A histidine set in a proline-rich loop is the landmark of this site on FabZ, the 3-hydroxyacyl-[acyl-carrier-protein] dehydratase of bacterial fatty acid synthesis.

The target sequence is: MSREELDKLSLIQQILPHRPPFLFVDKILELNAGTSIVTERYVSSQEVFFRGHFPGNPVMPGVLIIEALAQTSGLLMGLTLREKKSSVQNSPTGFVLTTIDMKFLIPVTPGSTLRMTSTLKKKFGNLYRFSVTGTVSEKIITKGILSLARAT

The first working design is a 68-residue minibinder: GKIFMAMNPEAYIFLLKAMGLNKKEIKKEFEKKLKEDVDFMKKNGVSKEFVEEFEKSRLKYLKSYLNS

Every structure and binding outcome here comes from prediction rather than measurement.

How would binding shift if the binder took on tryptophan in place of Gly1 and lysine in place of Phe14? It would likely weaken. Position 1 only grazes the target either way. Phe14, in the binder's first helix, rests against target His53, Pro61, Val63 and Leu64, whereas lysine keeps just Pro61 and Val63. A charge on this largely nonpolar patch is the likelier problem, though the substitutions are not separated.

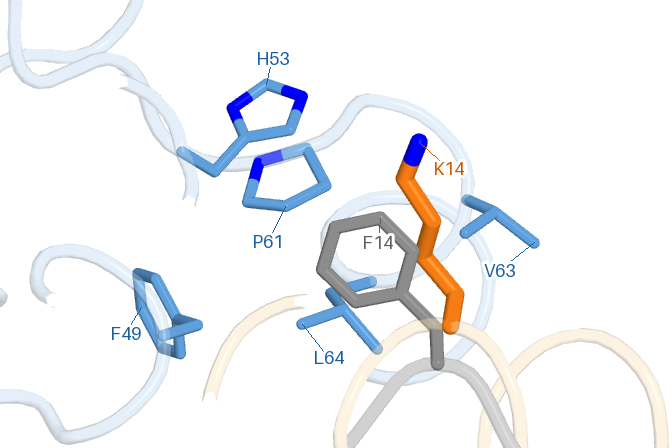
Lysine (orange) in place of Phe14 (gray), with target His53, Pro61, Val63 and Leu64 in blue. Dashes in these pictures mark polar contacts in a single prediction; a bond that most other predictions lack is treated as absent in the text.

Does the variant with glutamate in place of Ala11 and tyrosine in place of Leu15 bind more tightly than the working design? No, it is predicted to bind far less tightly. In the first helix, Ala11 meets target Phe22 and Glu67, and Leu15 meets target Pro21 and Phe22. The variant cannot be placed reliably, so repulsion between the glutamates is only an inference.

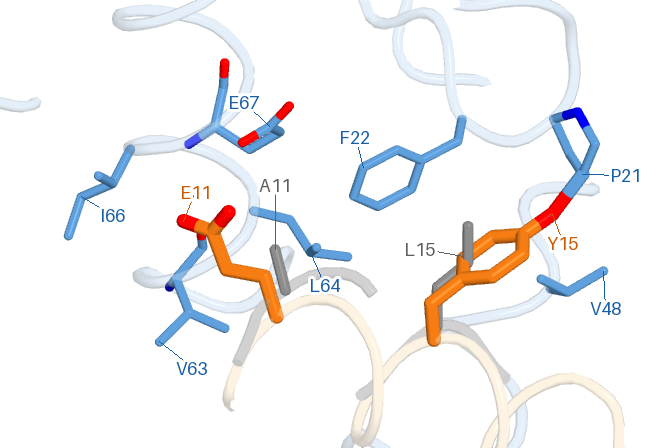
Glutamate in place of Ala11 and tyrosine in place of Leu15, with target Pro21, Phe22 and Glu67.

Does isoleucine in place of Phe4, with phenylalanine in place of Ala11, improve binding, or is it a liability? It is a large predicted liability. Position 4 keeps its backbone hydrogen bonds to target Thr93 and Phe95 but loses its packing. The new ring at 11 reaches more of the target, yet binder Val46 and Ser47 lose contacts, suggesting that its bulk unseats the binder.

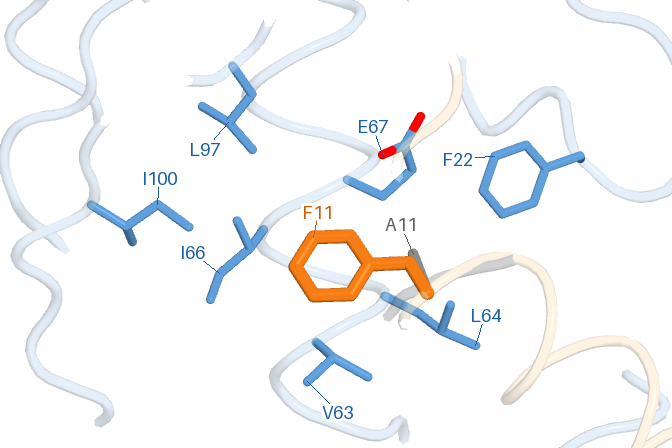
Phenylalanine in place of Ala11, with target Phe22, Val63, Ile66, Glu67 and Leu97.

Can you tell how binding shifts, if at all, with isoleucine in place of Met5? It is not expected to shift appreciably, and methionine stays. From the binder's opening loop, Met5 touches target His18, Ala70, Gly74, Phe95 and Leu148. Isoleucine retains only packing against His18, while binder Ile3 picks up target Met77. The contacts do not explain why the loss costs so little.

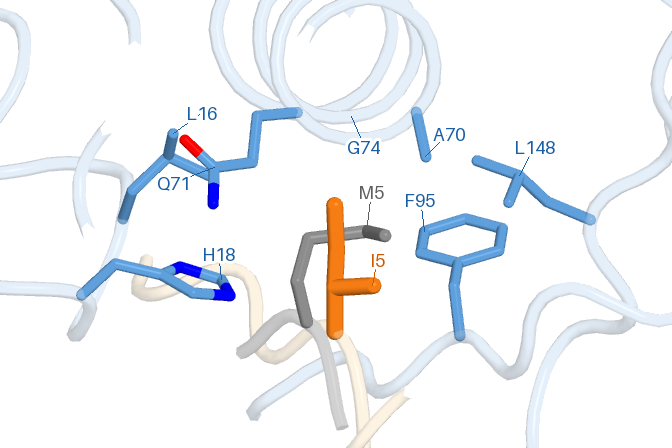
Isoleucine in place of Met5, with target His18, Ala70, Gly74, Phe95 and Leu148.

Is the variant with leucine in place of Met5 and valine in place of Ile26 an improvement or a regression? Neither; its computed binding is on par, and it is not adopted. Leucine lies against target His18, Ala70, Gln71 and Phe95, apparently a fair hydrophobic stand-in for methionine. Position 26, in the binder's second helix, has no lasting contact in either form.

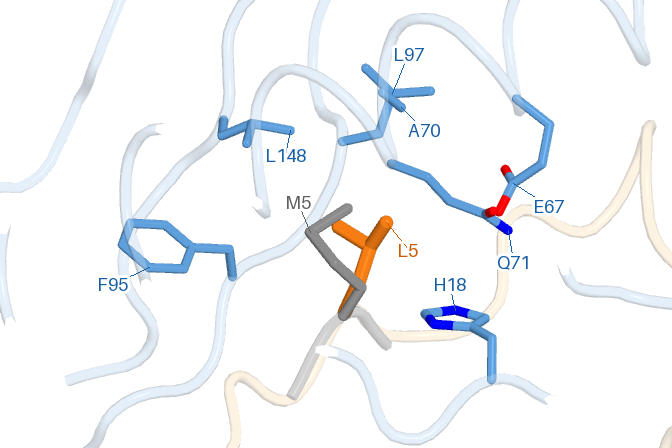
Leucine in place of Met5, with target His18, Ala70, Gln71 and Phe95.

How would binding shift with valine in place of Phe4 and serine in place of Met5? It would probably weaken. Both positions keep their backbone hydrogen bonds, but valine no longer reaches target Pro17, and small, polar serine gives up all of methionine's packing. Backbone pairing seems to need nonpolar support, though either substitution could be responsible.

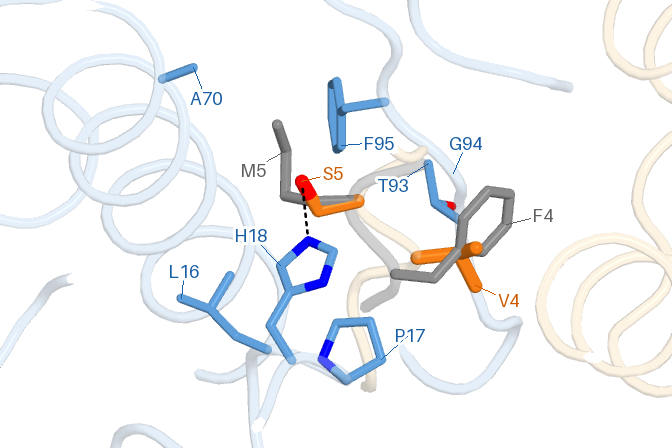
Valine in place of Phe4 and serine in place of Met5, with target Pro17, His18, Thr93 and Phe95.

Does glutamate in place of Ala11, with leucine in place of Asn44, make the binder hold more tightly? No, modelled binding is far weaker. Asn44, in the second helix, originally touches target Pro92, but the variant has no dependable arrangement to inspect. The recurrence of glutamate at 11 casts suspicion on an acid facing target Glu67.

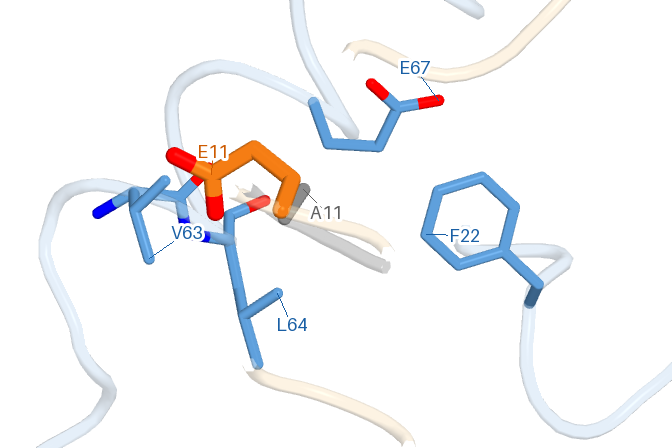
Glutamate in place of Ala11, laid onto the earlier design's pose, with target Phe22 and Glu67.

Is leucine in place of Ser47 a help or a liability? The prediction makes it a liability. In the loop before the binder's third helix, Ser47 hydrogen-bonds to the backbone of target Thr152 through both its backbone and its hydroxyl. Leucine, which has no hydroxyl, only brushes target Pro92 and Thr152, so a polar anchor appears to be lost.

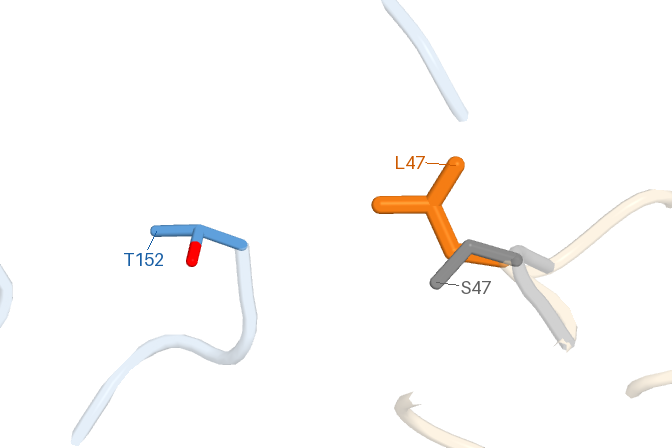
Leucine in place of Ser47, the old binder laid onto the new pose, with target Thr152.

Can you tell how binding shifts with aspartate in place of Ala11? It is predicted to shift sharply downward. No trustworthy placement emerges, but this time position 11 alone is responsible. A carboxylate near target Glu67 and Phe22 plausibly brings both charge repulsion and crowding.

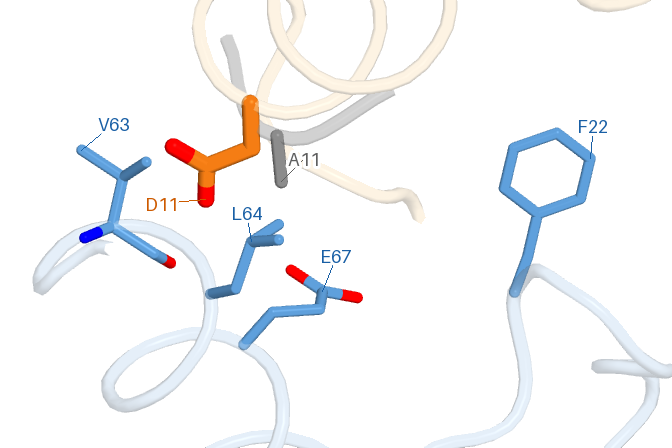
Aspartate in place of Ala11, with target Phe22, Val63, Leu64 and Glu67.

Is serine in place of Lys2, with valine in place of Ala11, an improvement or a regression? A regression, as modelled. Serine removes a positive charge near target Arg19, which in principle should help. Valine, however, trades target Phe22 for Leu64, and binder Met5 loses its hydrogen bond to target His18. Even modest branching at 11 may disturb the fit.

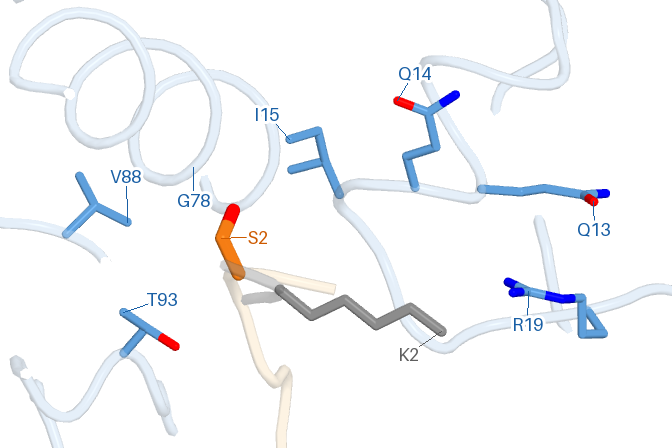
Serine in place of Lys2, with target Gln14, Ile15, Arg19 and Thr93.

How would binding shift if the binder took on phenylalanine in place of Ile3 and asparagine in place of Arg58? It would probably strengthen, and both enter the working design. Phenylalanine keeps isoleucine's packing against target Ile15, Gly78, Thr93 and Phe95 and adds Gly74, although a backbone hydrogen bond to Ile15 disappears. Glycines leave room on a helix surface that a ring can fill. Binder position 58 goes from skimming target Val96 to no persistent contact, making the ring the likelier, unproven, contributor.

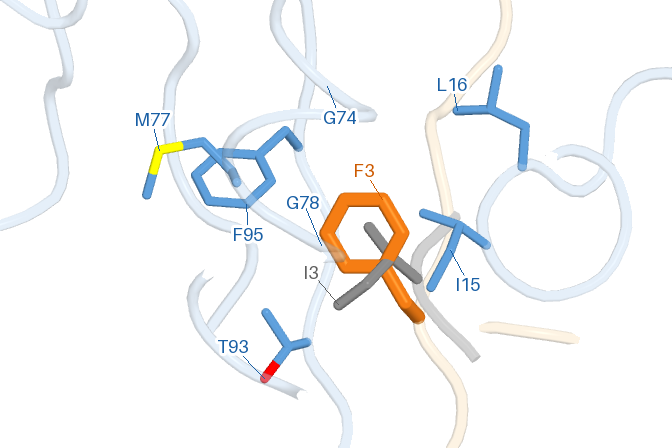
Phenylalanine in place of Ile3, with target Ile15, Gly74, Gly78, Thr93 and Phe95.

Does the variant with threonine in place of Phe3 bind more tightly than the working design? No, it is expected to bind less tightly. Of the ring's target partners, only Gly78 and Phe95 remain. Threonine is probably too small and polar to fill this hollow.

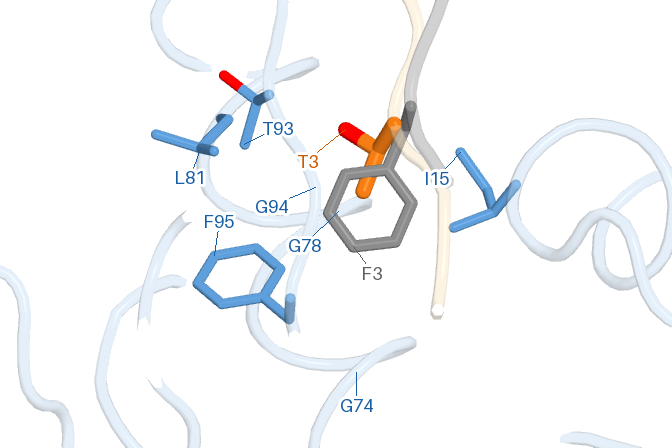
Threonine in place of Phe3, with target Ile15, Gly74, Gly78 and Phe95.

Does leucine in place of Phe50 improve binding, or is it a liability? It is a computed liability. Phe50 extends from the third helix across target Val96, Arg150 and Ala151, whereas leucine scarcely reaches target Thr152. Hydrophobicity alone seems insufficient without the ring's reach and flat face.

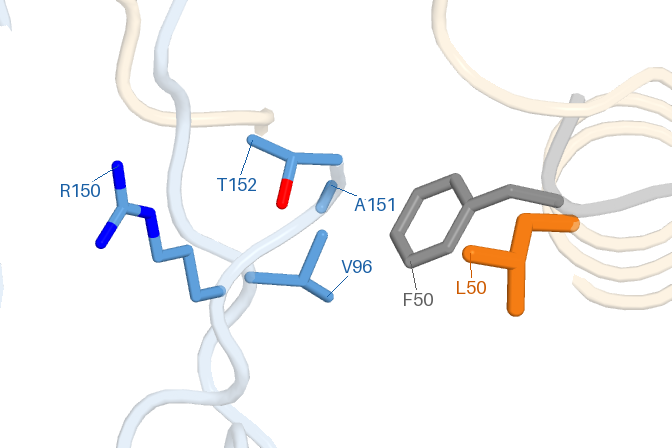
Leucine in place of Phe50, with target Val96, Arg150, Ala151 and Thr152.

How does binding shift, if at all, with isoleucine in place of Ala11? Predicted binding falls steeply. Isoleucine keeps target Glu67 but loses Phe22, and binder Asn8 loses a hydrogen bond to that glutamate. Since isoleucine is uncharged, size is the simplest explanation covering every substitution at 11.

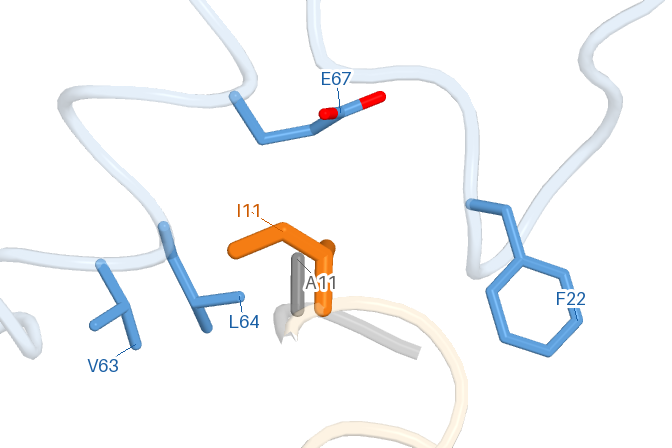
Isoleucine in place of Ala11, with target Phe22, Val63, Leu64 and Glu67.

Is phenylalanine in place of Tyr12 an improvement or a regression? A predicted improvement, and it is carried forward. Either ring leans from the first helix onto target Phe22. With the hydroxyl gone, binder Leu15 gains target Phe24 and Phe49, though binder Phe4 loses some packing. The helix may settle better, but the contact at 12 does not itself explain the gain.

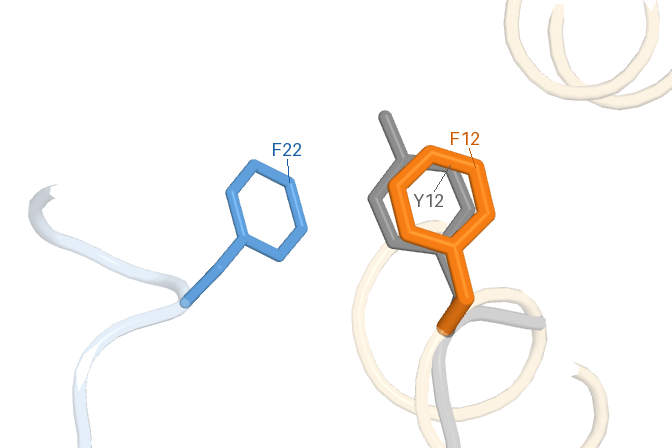
Phenylalanine in place of Tyr12, with target Phe22.

How would binding shift with tyrosine in place of Phe14? It would probably stay about level, so phenylalanine remains. Tyrosine keeps target Pro61, Val63 and Leu64 and exchanges His53 for Phe49, to whose backbone it hydrogen-bonds. That bond may merely repay the cost of taking a hydroxyl out of water.

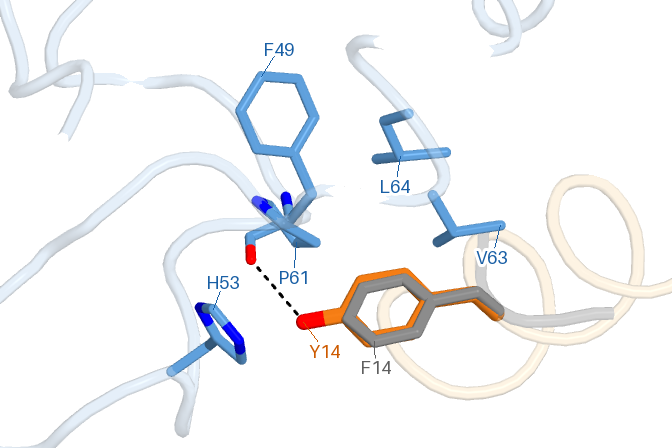
Tyrosine in place of Phe14, with target Phe49, His53, Pro61, Val63 and Leu64.

Does the variant with proline in place of Ala6 and methionine in place of Asn8 bind more tightly? Yes, it is predicted to, and both are kept. Proline cannot donate alanine's backbone hydrogen bond to target Phe95, but it rests against Val96 and may stiffen the binder's loop. Methionine preserves asparagine's backbone bond to target Glu67 and contact with Leu97, and extends to nonpolar Val63, Ile66 and Ile100. Either substitution, or both, could supply the gain.

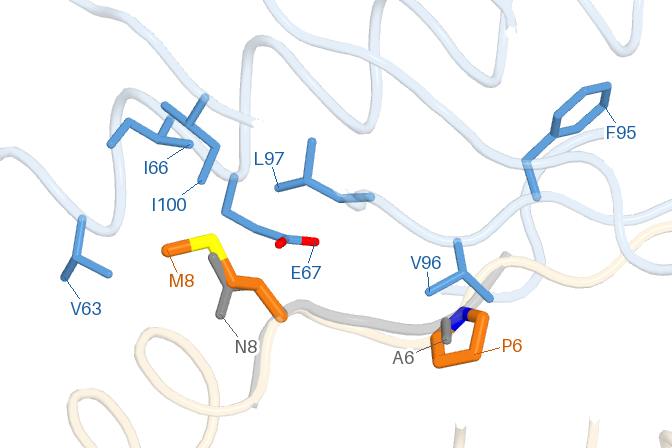
Proline in place of Ala6 and methionine in place of Asn8, with target Val63, Ile66, Val96, Leu97 and Ile100.

This variant is the best overall, with a confidently modelled interface and far better predicted binding than the start. It carries forward Phe3, Pro6, Met8, Phe12 and Asn58.

Its sequence is: GKFFMPMMPEAFIFLLKAMGLNKKEIKKEFEKKLKEDVDFMKKNGVSKEFVEEFEKSNLKYLKSYLNS

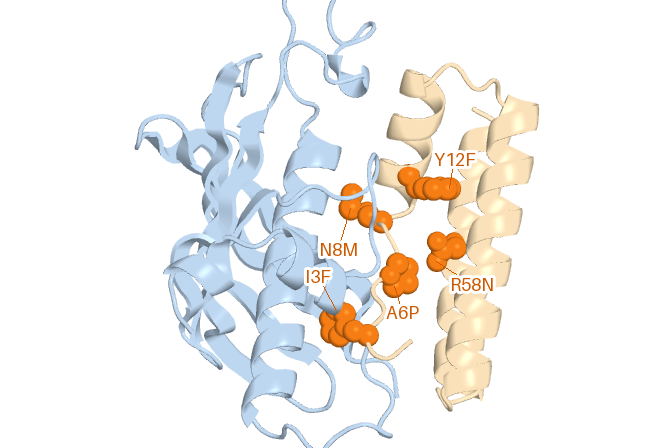
The final complex, with the target pale blue, the binder pale orange and side chains that differ from the start as orange spheres.

The predictions favor a hydrophobic opening loop whose backbone pairs with target Thr93 and Phe95. That means phenylalanine at binder position 3, over target Gly74 and Gly78, another at 4, and methionine, leucine or isoleucine at 5, beside target His18. Proline at 6 and methionine at 8 are favored as a pair.

In the binder's first helix, they favor alanine at 11 facing target Glu67, phenylalanine at 12 against target Phe22, and phenylalanine or tyrosine at 14 over target Pro61, Val63 and Leu64. Farther along, serine at 47 and phenylalanine at 50 hold the end of the target chain.

Above all, the predictions argue against larger or acidic side chains at binder position 11. They also disfavor threonine at 3 and leucine at 47 or 50, and, less certainly because those substitutions come in pairs, smaller side chains at 4, serine at 5 and lysine at 14.